# A nanobody against Listeria acyl carrier protein

A leucine on a helix near the N-terminus of Listeria acyl carrier protein forms the greasy centre of this site, with polar and charged residues around it. The binder is a nanobody, numbered sequentially rather than by an antibody scheme. All structures and binding effects here are inferred by computation, and none is measured.

Target: MDNLKGQQVFLTLKEFIVDIIGEDVAEFIEIAPSSRFVQDLEMDSIQIVVFAEKVKKEYDMSTKFVGWISKKSMRKIMNMTVGDVVEFIVHKQ

Starting nanobody: EVQLVESGGGLVQPGGSLRLSCAASGRTSRIQVMGWFRQAPGQEREFVALIVLSSGVTDYSDSAKGRFTISRDNAKNTVYLQMNSLKPEDTGVYFCAAIPRRLDDEAYWGQGTQVTVSS

That leucine is target Leu11, initially surrounded by binder Val33, Leu50, Val52 and Asp59. Each candidate is made from, and compared with, the best design so far, called the reference.

## CDR2 near target Glu15

Binder Ser54 only grazes target Glu15. Would S54Y hurt how this binder sticks?

Result: Yes, it is predicted to hurt badly, leaving no reliable bound arrangement. So faint a contact does not explain this, though the loop may lack room for a ring.

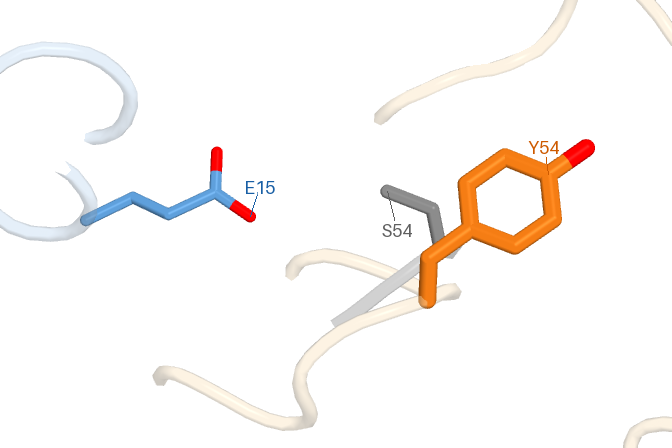
S54Y beside target Glu15, with the old side chain gray, the new one orange and target residues blue. In every panel, a dashed line is a polar contact in that particular model; the text follows the consensus of the predictions, so the two can differ.

Binder Ser55 rests against target Glu15 and hydrogen-bonds to it. If I introduce S55G, does binding go down?

Result: Yes, predicted binding drops sharply, and the model cannot place the binder confidently. Glycine has no hydroxyl for the carboxylate and may also loosen the loop.

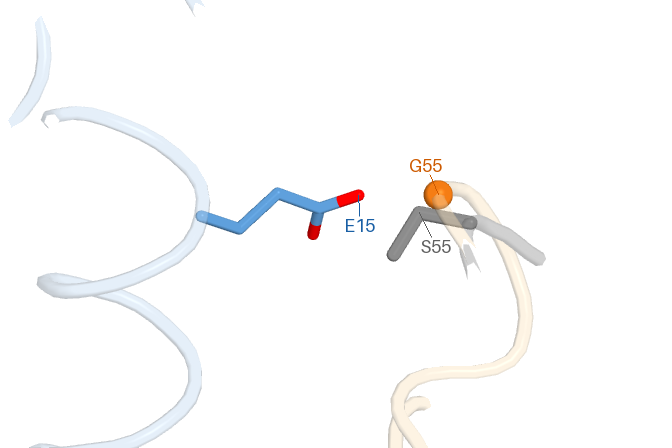
S55G near target Glu15.

Binder Val57 lies against target Lys14 and Glu15, while Ile99 in CDR3 meets target Leu4 and Gln8. Which direction does binding move with V57L/I99L?

Result: Steeply downward in the prediction, with no dependable docking. Leucine branches farther from the backbone and may fit poorly, but either mutation could be responsible.

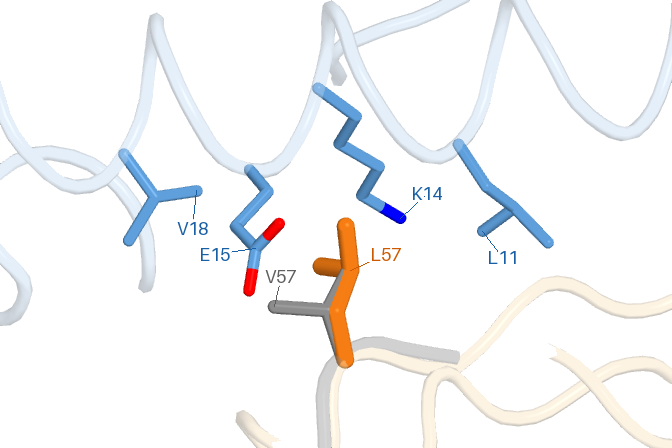
V57L, laid onto the earlier design's pose, with target Leu11, Lys14, Glu15 and Val18.

Would S55R, replacing the serine bonded to target Glu15, weaken the binder's hold?

Result: Yes, a weaker hold is expected. Arginine forms salt bridges with target Asp19 and Glu23, while binder Ser54 takes over the hydrogen bond to Glu15. Exposed salt bridges may not repay the loss of a short, well-placed hydroxyl.

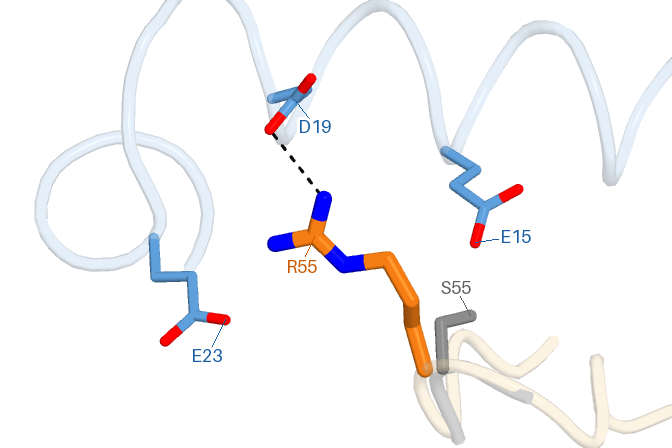
S55R with target Glu15, Asp19 and Glu23.

## The face around target Leu11

Binder Leu50 touches target Leu11. If I introduce L50F, does binding fall?

Result: Yes, modelled binding falls a long way, and the complex becomes uncertain. Phenylalanine is still hydrophobic, so the likely trouble is size and shape.

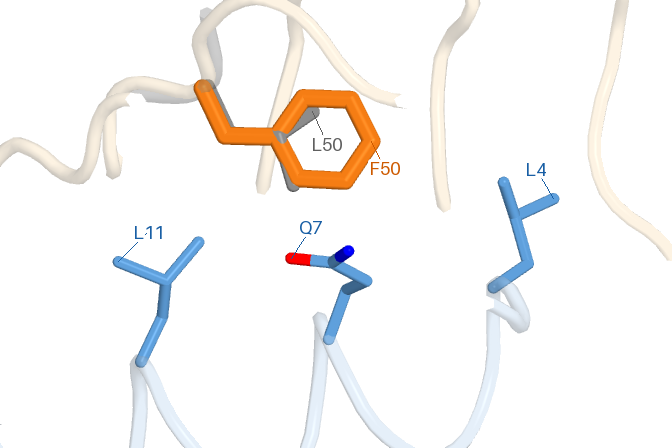
L50F with target Leu4, Gln7 and Leu11.

Binder Asp59 sits against target Phe10 and Leu11, and Ile99 against target Leu4 and Gln8. Where does binding go with D59W/I99M?

Result: Far downward, by prediction, and no convincing complex emerges. Tryptophan may crowd the helix, although its effect cannot be separated from methionine's.

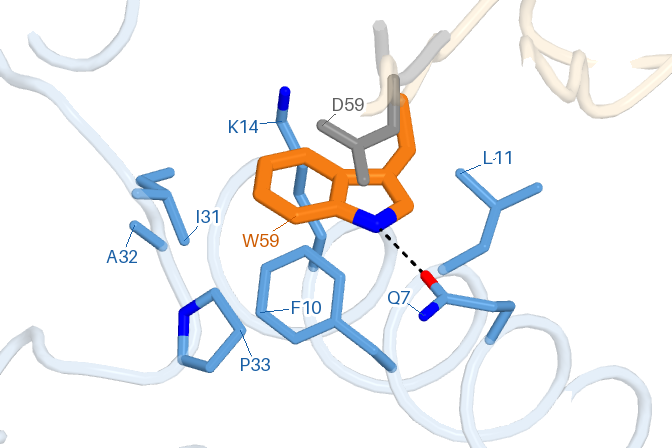
D59W with target residues including Gln7, Phe10, Leu11 and Lys14.

Would D59N, at the same aspartate beside target Phe10 and Leu11, hurt binding?

Result: No, it should help, actually. Asparagine keeps both contacts and adds a hydrogen bond to target Gln7. A neutral amide of similar size plausibly suits these surroundings, and this candidate becomes the reference.

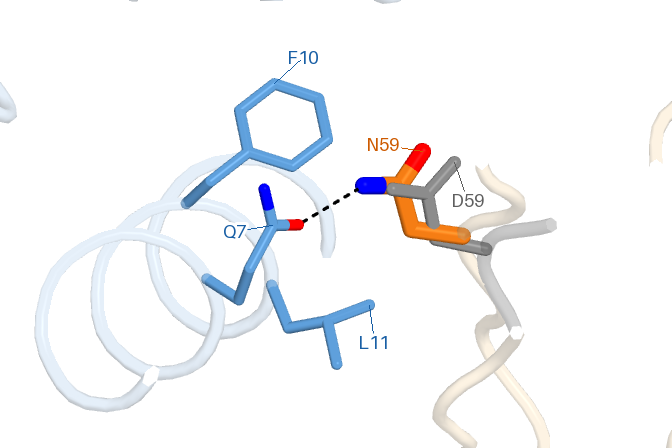
D59N with target Gln7, Phe10 and Leu11.

## CDR3 and CDR2 along the helix

Binder Ser55 bonds to target Glu15. Binder Leu103 touches target Val9, Tyr59 and Gln93, and has a backbone hydrogen bond with target Lys5. If I introduce S55T/L103Y, does binding go down?

Result: Yes, heavily in the model, which finds no trustworthy placement. Both mutations add bulk, and either could disrupt the fit.

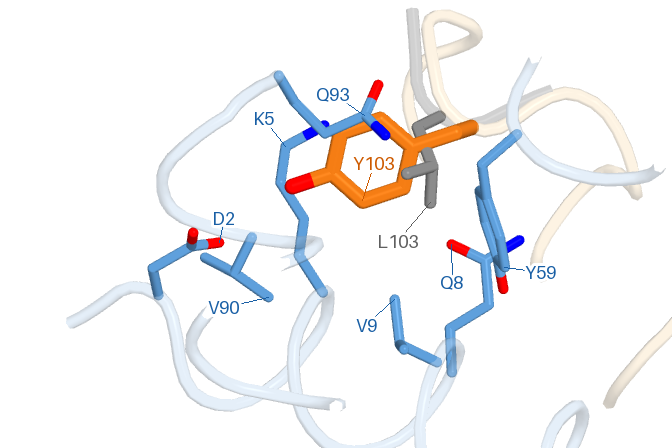
L103Y with target residues including Lys5, Val9, Tyr59 and Gln93.

Binder Ile99 covers target Leu4 and Gln8. Which way does binding move with I99V?

Result: Nowhere; the prediction stays about flat, and Ile99 remains. Valine keeps both contacts, suggesting that isoleucine's extra carbon contributes little.

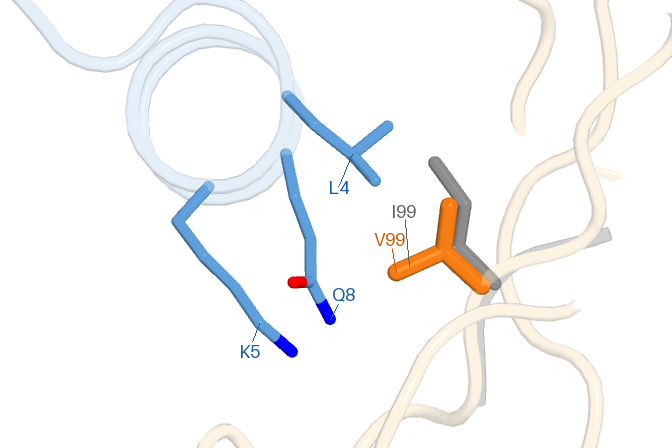
I99V with target Leu4, Lys5 and Gln8.

Binder Val52 contacts target Leu11, and Thr58 bonds through its backbone to target Lys14. Would V52A/T58A hurt binding?

Result: No, it is predicted to help, and both mutations enter the reference. Ala52 touches target Leu11 and Glu15, Ala58 keeps the backbone bond, and binder Leu103 gains target Gln8. Binder Leu50 and Asn59 lose touch with Leu11, and Asn59 loses its Gln7 bond. Smaller side chains may let CDR2 settle differently, but neither mutation can be credited alone.

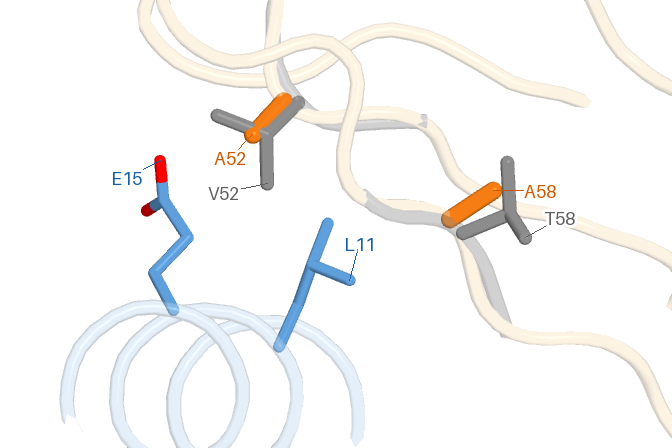
V52A/T58A with target Leu11 and Glu15.

Binder Ile99 meets target Leu4 and Gln8, while Leu103 meets target Gln8, Val9, Tyr59 and Gln93. If I introduce I99L/L103Q, does binding decline?

Result: Yes, computed binding drops. Leu99 keeps both partners, but Gln103 retains only Tyr59 and Gln93, and binder Arg101 loses its backbone bond to target Gln8. A polar side chain may suit the patch at Val9 poorly, though Leu99 could share the blame.

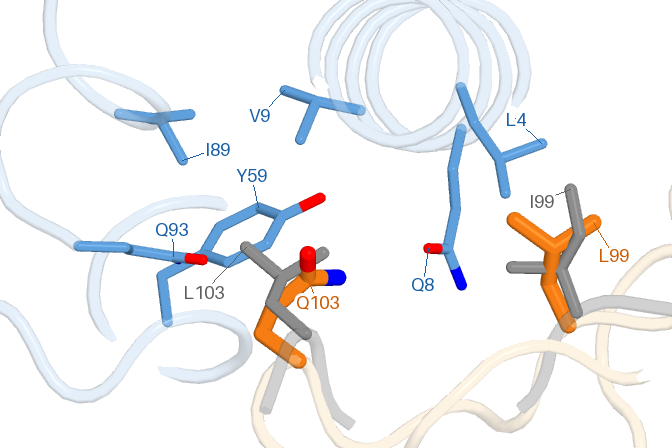
I99L/L103Q with target Leu4, Gln8, Val9, Tyr59, Ile89 and Gln93.

## Target Phe10 and its helix neighbours

Binder Asn59 now touches only target Phe10. Which direction does binding take with N59L?

Result: Sharply downward, the model predicts. Leucine reaches target Gln7, Phe10 and Leu11, while binder Trp109 loses contact with target Leu4. Despite its added contacts, leucine may shift the binder, and it cannot hydrogen-bond to the polar neighbours.

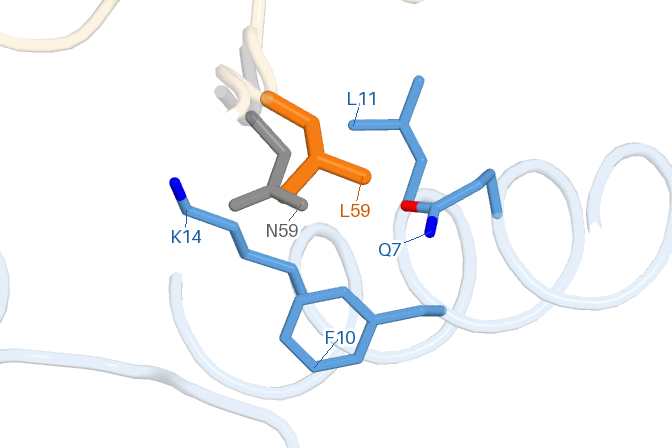
N59L with target Gln7, Phe10, Leu11 and Lys14.

In CDR1, binder Val33 touches target Leu11, while Asn59 rests on target Phe10. Would V33Q/N59D hurt binding?

Result: No, binding should improve, and this becomes the reference. Gln33 lies against target Gln8 and Leu11, hydrogen-bonding to the Gln8 backbone and to Thr12, which binder Gln32 releases. Asp59 keeps Phe10 and adds a salt bridge to target Lys14, and binder Leu50 regains Leu11. Both new side chains find polar partners, so either could supply the gain.

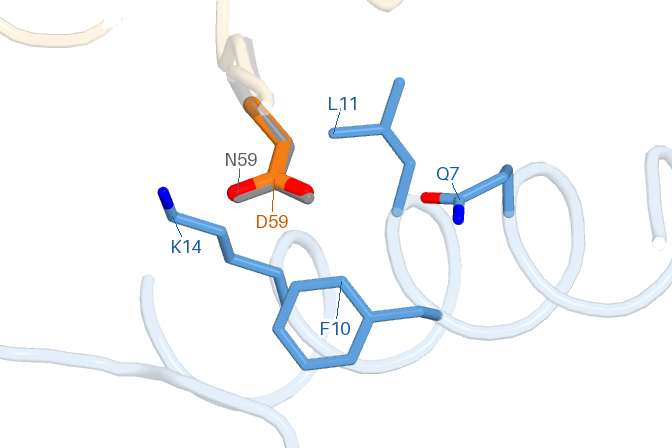
N59D with target Gln7, Phe10, Leu11 and Lys14.

## From target Gln8 to Lys14

Binder Pro100 and Leu103 make backbone bonds to target Gln8 and Lys5 respectively, and Leu103 also touches target Gln8, Val9 and Tyr59. If I introduce P100L/L103M, does binding go down?

Result: Yes, it is expected to drop. Both backbone bonds survive, and Met103 trades Gln8 for target Gln93. The contacts explain little, but both replacements are more flexible and may loosen CDR3.

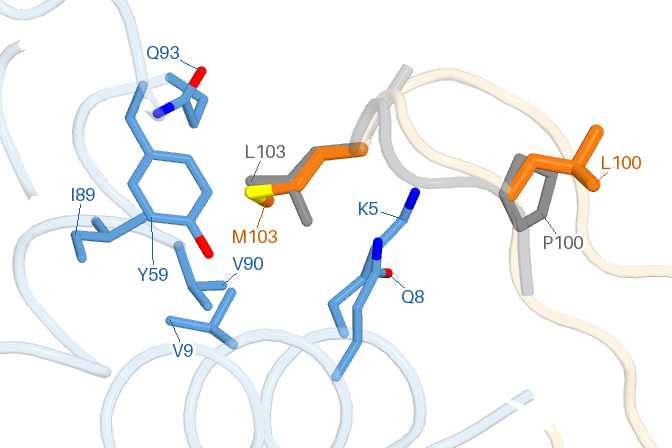
P100L/L103M with target residues including Lys5, Gln8, Val9, Tyr59 and Gln93.

Binder Leu50 contacts target Gln7 and Leu11, while Asp59 touches target Phe10 and pairs with Lys14. Where does L50D/D59E send binding?

Result: Far down in the prediction, with no credible docking. Burying a carboxylate against Leu11 is probably costly, though the longer Glu59 may also fit badly.

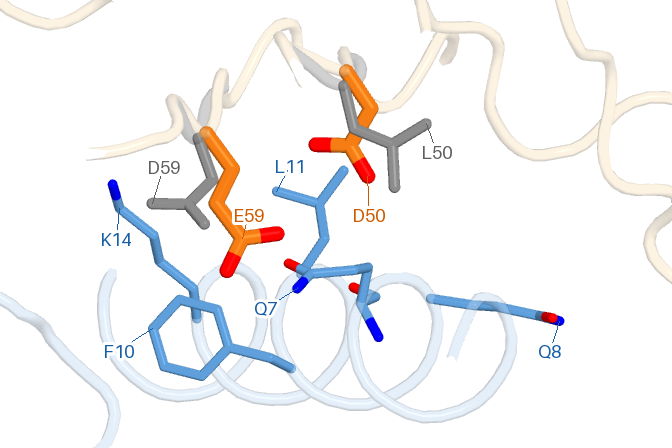
L50D/D59E, laid onto the earlier design's pose, with target Gln7, Gln8, Phe10, Leu11 and Lys14.

Binder Ser54 brushes target Glu15, and Ala58 holds target Lys14 through its backbone. Would S54D/A58S hurt binding?

Result: No, the model expects no real effect, and the reference stands. Asp54 has no lasting target contact, and Ser58 keeps the backbone bond, which apparently depends little on the side chain.

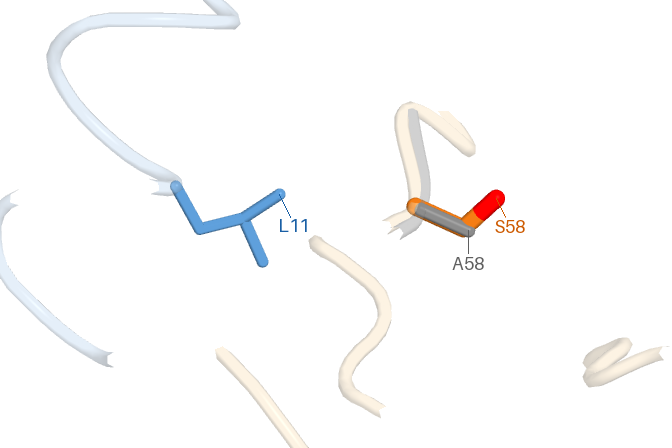
A58S near target Leu11.

Binder Asp59 has its Phe10 contact and Lys14 salt bridge with the target. If I introduce D59N on this reference, does binding go down?

Result: No, predicted binding holds about steady, and Asp59 stays. Asparagine keeps Phe10 but gives up the salt bridge, which therefore seems dispensable. This points to Gln33 as the main source of the V33Q/N59D gain, and shows that asparagine's earlier advantage depends on context.

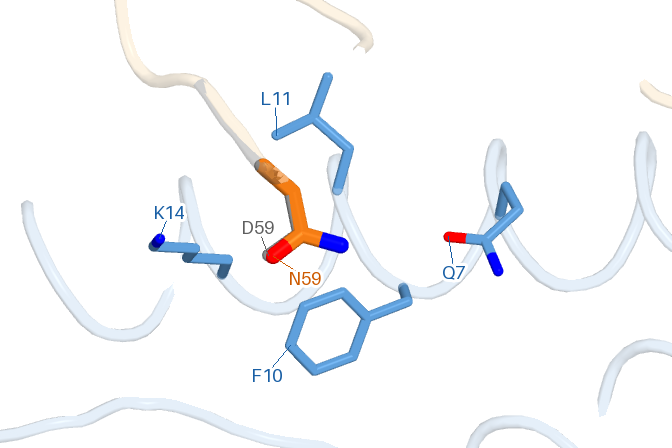
D59N with target Gln7, Phe10, Leu11 and Lys14.

Binder Asp59 meets target Phe10 and Lys14, and Pro100 bonds through its backbone to target Gln8. Which direction does binding move with D59N/P100W?

Result: Downward, as computed. Asn59 keeps Phe10 and exchanges the salt bridge for a hydrogen bond to target Gln7, while Trp100 retains the backbone bond. Since D59N alone changes little, P100W is the likely cause, perhaps because proline holds the loop in shape.

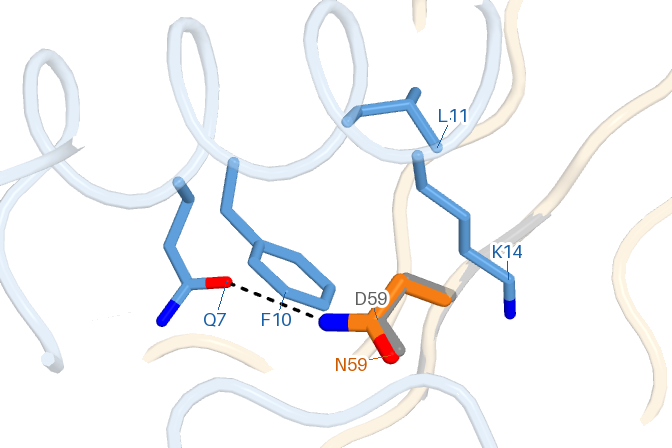
The D59N mutation of this pair, with target Gln7, Phe10, Leu11 and Lys14.

## What this target wants

The best design carries V33Q/V52A/T58A, with binder position 59 back at aspartate. Its modelled interface is confident, and its predicted binding is far better than the starting design's.

Best design: EVQLVESGGGLVQPGGSLRLSCAASGRTSRIQQMGWFRQAPGQEREFVALIALSSGVADYSDSAKGRFTISRDNAKNTVYLQMNSLKPEDTGVYFCAAIPRRLDDEAYWGQGTQVTVSS

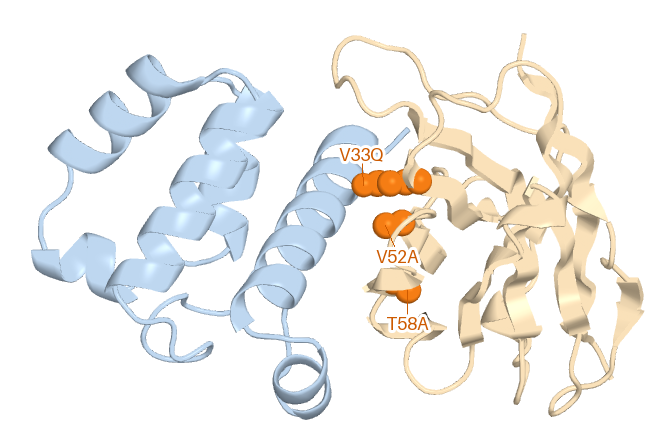
The whole final complex, with the target pale blue, the binder pale orange and side chains that differ from the start as orange spheres.

Around target Leu11, the predictions favor modest side chains: binder Leu50, Ala52 (introduced together with Ala58), and Gln33, which combines packing with hydrogen bonds. They favor a small hydroxyl at binder 55 for target Glu15, and a short polar residue, aspartate or asparagine, at binder 59 beside target Phe10. Val57 lies along the same helix.

In CDR3, they favor isoleucine or valine at 99 against target Leu4 and Gln8, proline at 100, and leucine at 103 against target Val9 and Tyr59, although 100 and 103 are only changed in paired mutations. Binder Phe37 and Phe47 cover target Leu4 and Gln7, while binder Lys65 and Arg101 pair with target Glu30 and Glu58; these positions are untested.

The predictions argue against aromatic rings at binder 50 or 54, glycine or arginine at 55, leucine at 59 and, less certainly, a charge at 50. Extra contacts or salt bridges alone do not ensure better predicted binding.